Interviewer: The target is bacterial dTDP-4-dehydrorhamnose 3,5-epimerase.

Target sequence: MLVEQSILKDVKIIRPEIYHDERGSFLELFKSSNFKKFGLPSKFVQENQVFSKQGVLRGLHYQLNYPQGKLVRCIIGAIFDVVVDIRKGSPDFAKFTIIEISAENQIAVFIPEGFAHGYIVTSKESLVLYNCTNEYNPEDEYGIIWNDSILNINWGNQSPIISKKDSCLPSLSNQSFLPVY

Starting nanobody, numbered sequentially: QVQLQESGGGLVQAGGSLRLSCAASGRTKSILVMGWFRKAPGKEREFVAAILGFPDQTYYADSVKGRFAFSRDNAKNTVYLQMNSLKPEDTAVYYCVASWAVYQNIDEPEAYSYWGQGTQVTVSS

Co-folded model of the target and the binder:
């Protein structure tokens, strides 16, 4: 297992070791001792599966008072996974990274607490699996609008499919409820 | 790790053309963006061009738009920079760059994790 640090220093790229033989392949997705060794969370309390069609965009989401670290994988298809540092006072405040996660590349991304998270489906369909360090709390869920003019994220799709909720999220400058660094 | 090897530099007269190549090896499937920077003597590193791993999204510095064309051969993990109508001010060491992620400022050197050794391009008057 290899762990790389992004330019957003707390966002980690996880590259599993993949073993092949004539029957197929094997990899360890989560091993508590390895995650602990690399300073990643060794415990997750909720696991979600999300199936989406091509061009579906979800996010940008975070929880404030019960913040979530997230371990994200794409089991089928491919996504652009987007992570934004929204911690007030962070040297990387309002900086983002885009990472391709796919069944083919087997990359996992660890998204720390205090980051906004979203993704767009780039394949015909996707199956995303992610683990959370805190449970989903709908009363503590906040967000930033996907097409924020200051962030100016290039999602690679000008007409994404977005829920009503996500299309009505505030801009970064209008969001009053941000985590603190 | 990813290794980047540039080739195709050389000496050319003003108005001429060169084609730079960059071959990527190692863990190349994680590369999301590739690009070119250049450094002229006494100047800072300057963004030239970038290509995303997602289709047909290329970016050019204003100083090279319309003269340079960036392309990728996915089968060979190789990118090409076709440089036409070369000027003396294009004289520089050209560096191939790559990253596993796209960051906010694609034209900043800090956005790239992997750098080649560079290839010299010299444009004579």
């Amino acid at each position: 297992m290899l762990v790389e640090q992004s330019i957003l220093k707390d966002v980690k790229i996880i590259r599993p070791e993949i073993y092949h033989d004539e029957r197929g392949s094997f990899l360890e997705l989560f091993k508590s001792s390895n995650f602990k060794k690399f300073g990643l969370p060794s415990k997750f309390v909720q696991e979600n599966q999300v199936f989406s069609k091509q061009g579906v965009l979800r996010g940008l989401h975070y929880q404030l008072n019960y913040p979530q670290g997230k371990l994200v994988r794409c089991i089928i298809g491919a996504i652009f996974d987007v992570v934004v540092d929204i911690r007030k006072g962070s040297p990387d405040f309002a900086k983002f990274t885009i990472i391709e996660i796919s069944a083919e590349n087997q990359i996992a991304v660890f998204i720390p607490e205090g980051f906004a998270h979203g993704y767009i489906v780039t394949s015909k369909e996707s199956l995303v699996l992610y683990n959370c360090t805190n449970e989903y709390n709908p009363e503590d869920e906040y967000g930033i609008i996907w097409n924020d003019s200051i962030l100016n994220i290039n999602w690679g799709n000008q007409s994404p499919i977005i829920s009503k909720k996500d299309s009505c999220l505030p801009s970064l400058s209008n969001q009053s409820f941000l985590p603190v660094y | 790790q990813v290794q980047l090897q540039e080739s195709g530099g050389g000496l050319v007269q003003a108005g001429g053309s060169l084609r730079l190549s960059c071959a990527a090896s190692g863990r190349t499937k994680s590369i999301l963006v590739m690009g070119w920077f250049r450094k002229a003597p006494g100047k800072e590193r300057e963004f030239v061009a970038a290509i995303l791993g997602f289709p047909d999204q290329t970016y050019y510095a204003d100083s090279v738009k319309g003269r340079f064309a960036f392309s990728r051969d996915n089968a060979k993990n190789t990118v090409y920079l076709q440089m036409n109508s070369l000027k003396p001010e294009d004289t520089a060491v050209y560096y191939c760059v790559a990253s596993w992620a796209v960051y906010q400022n694609i034209d900043e050197p800090e956005a790239y994790s992997y750098w080649g050794q560079g290839t010299q391009v010299t444009v004579s008057s």

Designer: All structures and binding effects here are predictions from computer models, not measurements.

Interviewer: What is the expected effect of mutating the binder's Tyr103 to Ser and Gln104 to Asn, both in CDR3?

Designer: Binding is expected to improve, so this becomes the parent, the design that further mutations build on. Tyr103 touches the target's Ser6, Ile7 and Thr97 and hydrogen-bonds to the Ile7 backbone; serine keeps only a contact with Ile7. Gln104 simply rests against target Phe96, whereas the shorter asparagine touches Lys95 too and hydrogen-bonds to the backbone of Ala94 and Phe96. Those bonds may explain the gain, but the mutations arrive together.

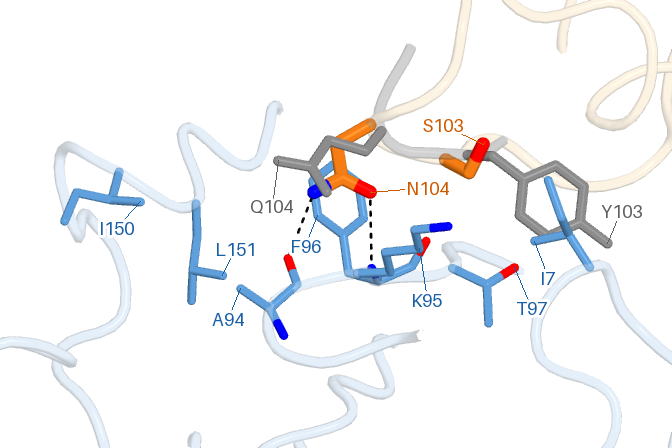
Tyr103 to Ser and Gln104 to Asn near target Ile7, Ala94, Lys95 and Phe96, with old side chains gray, new ones orange and target residues blue. Throughout, dashed lines are the polar contacts of just the one model drawn; the description keeps to bonds found in a majority of the models.

Interviewer: What would you anticipate from Val102 to Ser in CDR3?

Designer: A predicted decline, so the parent stays. Valine pairs its backbone with that of target Ile98 and lays its side chain against the same residue. Serine keeps the pairing and adds a backbone hydrogen bond with Thr97, while binder Pro55 gains contact with target Asn154. These apparently cannot replace the lost hydrophobic contact.

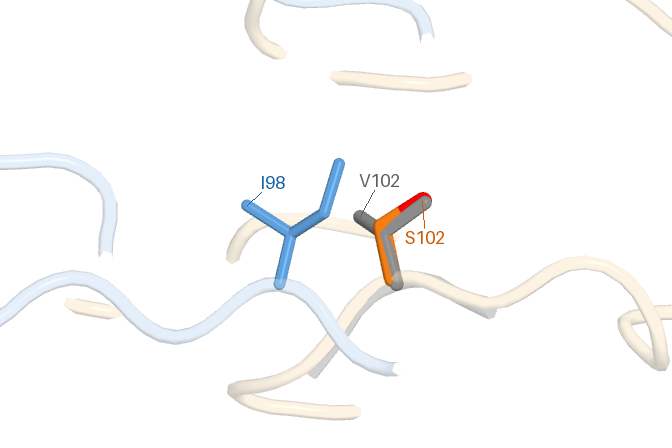
Val102 to Ser beside target Ile98.

Interviewer: Does Glu110 to Phe, also in CDR3, weaken binding?

Designer: No, predicted binding looks unaffected. Glutamate only grazes target Ile7, and the ring makes fuller contact. That is a reasonable hydrophobic match, but it brings no clear benefit and is not kept.

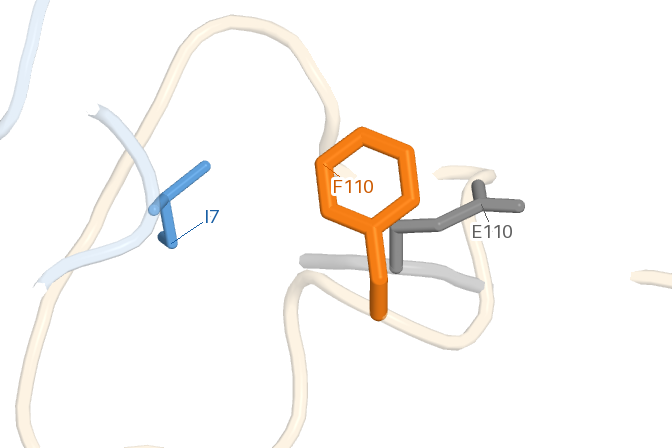
Glu110 to Phe beside target Ile7.

Interviewer: If we swap in Leu32 to Phe in CDR1 and Val102 to Thr, does the binder hold on any differently?

Designer: Yes, it is predicted to hold far less well, and both are dropped. Leu32 lies against target Ile99 and Glu100, while phenylalanine meets Phe80 and Ile98 instead. Thr102 keeps valine's backbone pairing and contact with Ile98 but puts a hydroxyl in place of a methyl. The larger ring or the added polarity could be responsible.

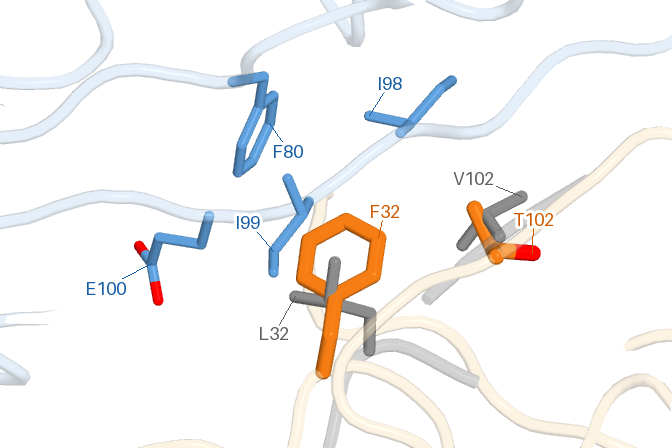
Leu32 to Phe and Val102 to Thr with target Phe80, Ile98, Ile99 and Glu100.

Interviewer: Should Ala101 to Ile with Asn104 to Gln, both in CDR3, be considered a gain in binding?

Designer: No, the predicted loss is large, and the parent stands. Ala101 sits lightly against target Thr97, Ile98 and Ile99, and Asn104 bonds to the target backbone. The variant has no reliable modelled placement, so its contacts are unknown. A branched isoleucine might crowd the strand, or the longer glutamine might miss those bonds.

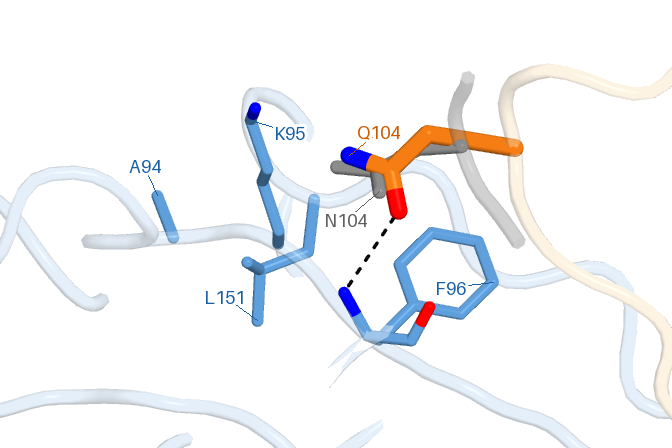
Asn104 to Gln near target Ala94, Lys95 and Phe96.

Interviewer: True or false: with Ser103 to Val and Asn104 to Asp, the binder no longer binds as well as the parent.

Designer: True, it is predicted to bind far less well, so neither is kept. Again the binding position is too uncertain to show what replaces serine's contact with target Ile7 or asparagine's bonds to Ala94 and Phe96. Aspartate lacks the amide group that can donate hydrogen bonds to backbone carbonyls, a plausible cause, though valine may contribute.

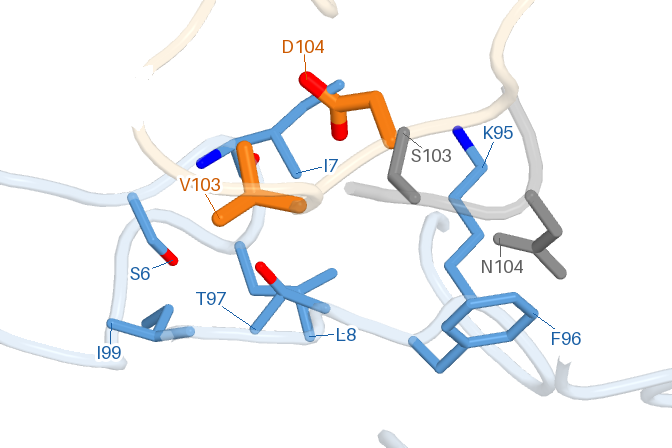
Ser103 to Val and Asn104 to Asp, laid onto the earlier design's pose, near target Ile7, Lys95, Phe96 and Thr97.

Interviewer: What should Ser103 to Asp alone do to binding?

Designer: It is expected to diminish binding greatly, and serine stays. Both residues touch target Ile7, so the contacts do not explain the drop. One inference is that a negative charge is costly against this hydrophobic side chain, where it is partly shielded from water.

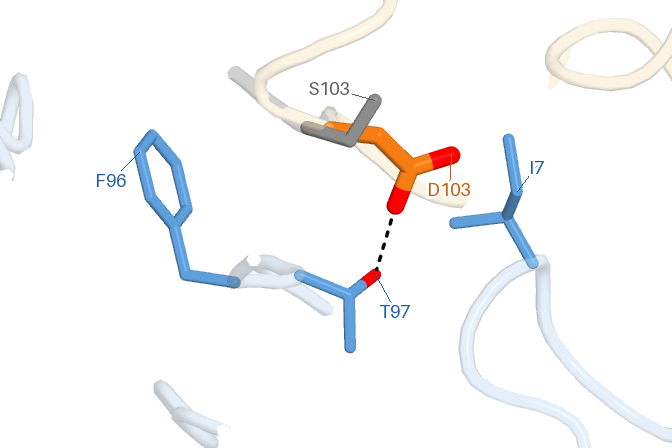
Ser103 to Asp near target Ile7, Phe96 and Thr97.

Interviewer: What outcome would you anticipate from Arg27 to Glu in CDR1 together with Ala101 to Tyr?

Designer: Essentially no predicted change, so the parent remains. Arg27 sits near the like charge of target Arg15; glutamate removes that repulsion but finds no lasting partner. Tyr101 goes beyond alanine's light contacts, reaching target Ser6, Ile7 and Thr97 and hydrogen-bonding to the Ile7 backbone. Meanwhile binder Ser103 loses Ile7, so the design may just trade one contact for another.

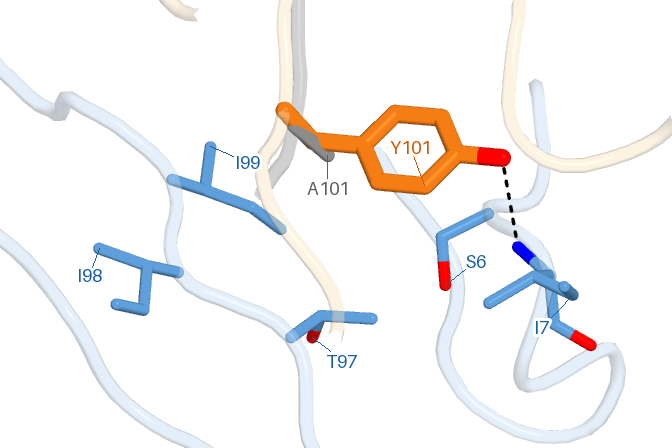
Ala101 to Tyr near target Ser6, Ile7 and Thr97.

Interviewer: Do Trp100 to Phe and Ser103 to Tyr, both in CDR3, weaken binding?

Designer: No, modelled binding is about the same, and neither is adopted. Trp100 covers target Ser6, Ile13 and Ile99, while the smaller phenylalanine only brushes Arg15 and residues 98 to 100. Tyr103 adds target Thr97 to serine's Ile7 contact, and binder Leu32 gains target Phe80. Losses and gains may cancel.

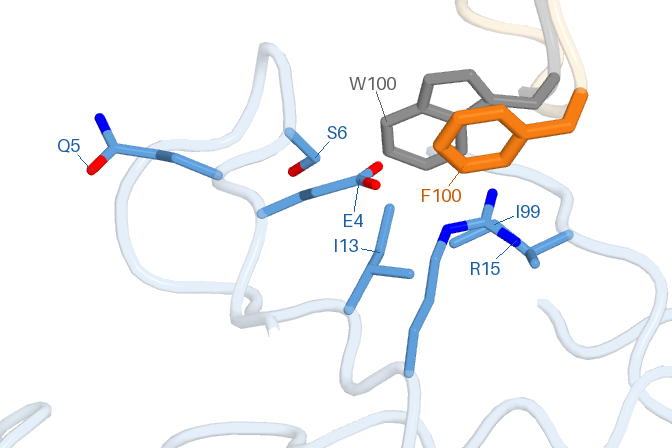
Trp100 to Phe near target Ser6, Ile13, Arg15 and Ile99.

Interviewer: With Pro55 to Thr in CDR2, does the binder hold on any differently?

Designer: Yes, it is predicted to hold better, and this is the new parent. Proline rests against target Gly156, while threonine only skims Asn154 and Gly156, so its own contacts do not explain the gain. Binder Leu32, however, now reaches target Phe80 and Ile98. Removing the rigid proline may let the loops settle onto that hydrophobic patch.

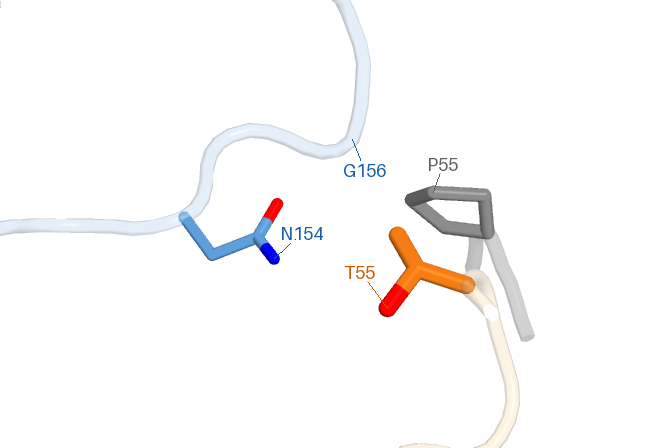
Pro55 to Thr beside target Asn154 and Gly156.

Interviewer: Is Phe54 to Ile in CDR2 a gain-of-binding mutation?

Designer: No, it loses binding in the prediction, so it is set aside. The ring spans target Phe80, Asn154 and Gly156. Isoleucine keeps Phe80 and adds Ile98, and binder Lys29 gains contact with target Glu104, but Asn154 and Gly156 slip out of reach of position 54. A broad aromatic side chain seems better at bridging the strand and the loop.

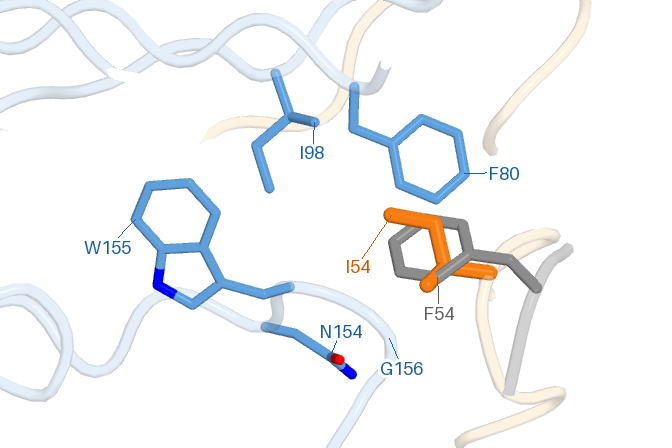
Phe54 to Ile among target Phe80, Ile98, Asn154 and Gly156.

Interviewer: True or false: with Ala101 to Thr, the design binds less well than the parent.

Designer: False, it is predicted to bind about as well, and the parent is unchanged. Alanine lightly meets target Thr97 and Ile98, while threonine sits against Ile99. A small branched residue evidently fits here without adding much.

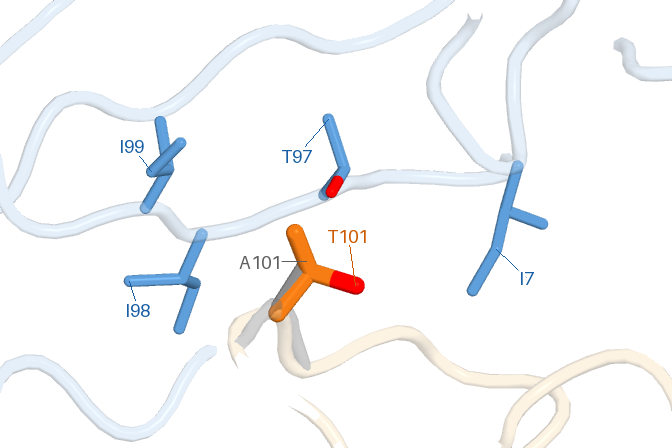
Ala101 to Thr near target Thr97, Ile98 and Ile99.

Interviewer: What is the expected effect of Phe54 to Tyr with Asn105 to Asp in CDR3?

Designer: They are expected to enhance binding, and both pass into the parent. Tyrosine retains the ring's contacts with target Phe80, Asn154 and Gly156 and adds a hydrogen bond to the Asn154 backbone. Asn105 touches target Lys95; aspartate makes that a salt bridge and also reaches Ile7. Unlike Asp103, this charge has a positive partner. Either mutation, or both, could supply the gain.

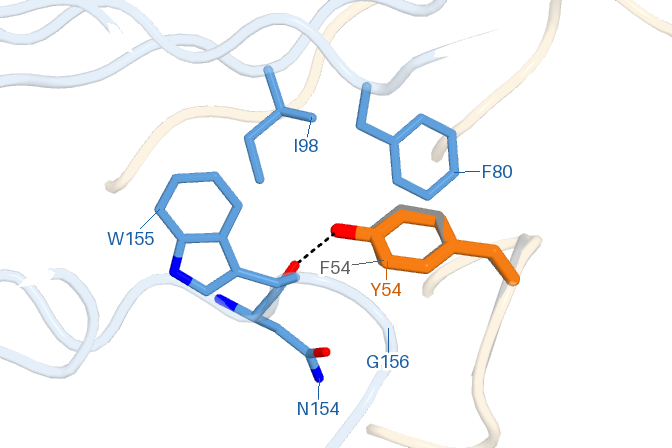
Phe54 to Tyr near target Phe80, Asn154 and Gly156.

Interviewer: What would you anticipate from Trp100 to Lys?

Designer: Essentially no change in predicted binding, and tryptophan stays. It lies against target Ile13 and Ile99, whereas lysine makes only glancing contact with Ile98 and Ile99. The large ring therefore seems to contribute less than its contacts suggest.

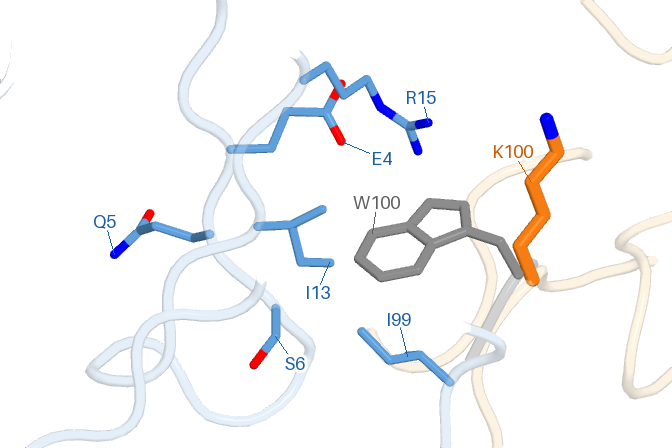
Trp100 to Lys near target Ile13 and Ile99.

Interviewer: Does Ala111 to Ile in CDR3 weaken binding?

Designer: No, computed binding looks unaffected, and the mutation is not carried forward. Isoleucine turns alanine's faint contact with target Ile7 into a fuller one, and binder Ser103 gains a hydrogen bond to the target's Phe96 backbone. As at position 110, more hydrophobic surface against Ile7 yields no clear benefit.

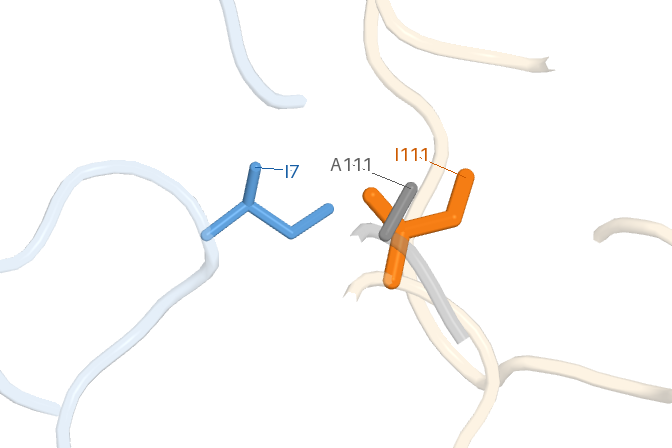
Ala111 to Ile beside target Ile7.

Interviewer: Which design comes out best overall?

Designer: The one carrying Phe54 to Tyr, Pro55 to Thr, Tyr103 to Ser, Gln104 to Asn and Asn105 to Asp. It is predicted to bind far better than the starting nanobody, with a confidently modelled interface.

Its sequence: QVQLQESGGGLVQAGGSLRLSCAASGRTKSILVMGWFRKAPGKEREFVAAILGYTDQTYYADSVKGRFAFSRDNAKNTVYLQMNSLKPEDTAVYYCVASWAVSNDIDEPEAYSYWGQGTQVTVSS

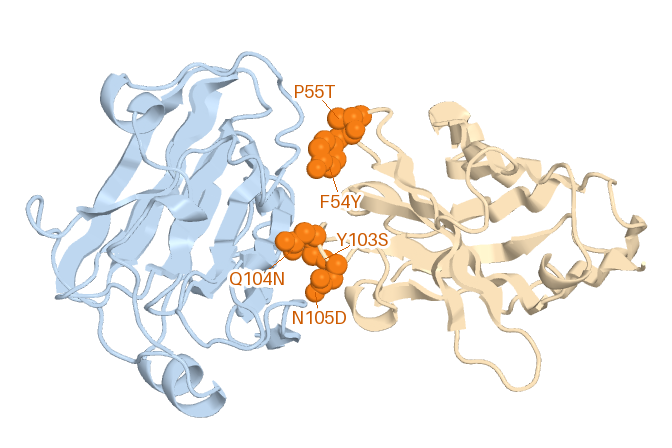
The whole final complex, with the target pale blue, the binder pale orange and side chains that differ from the start as orange spheres.

Interviewer: What does this target want from a binder?

Designer: The predictions favor a CDR3 that follows the target strand from Ala94 to Ile99. On the binder, that means hydrophobic valine at 102 against target Ile98, asparagine at 104 bonding to the target backbone, and aspartate at 105 facing target Lys95. They also favor an aromatic at 54 spanning target Phe80 and the Asn154 loop, threonine over proline at 55, and leucine at 32 on the hydrophobic patch. Support for the choices at 32, 104 and 105, and for tyrosine over phenylalanine at 54, comes from paired mutations. Binder Lys29 and Gln57 add polar links to target Glu104 and Asn154, though neither is varied.

The predictions argue against serine at 102, aspartate at 103 and isoleucine at 54, and both designs that replace Asn104 fare much worse. Position 100 is tolerant, and extra bulk at 101, 110 or 111 brings no predicted gain.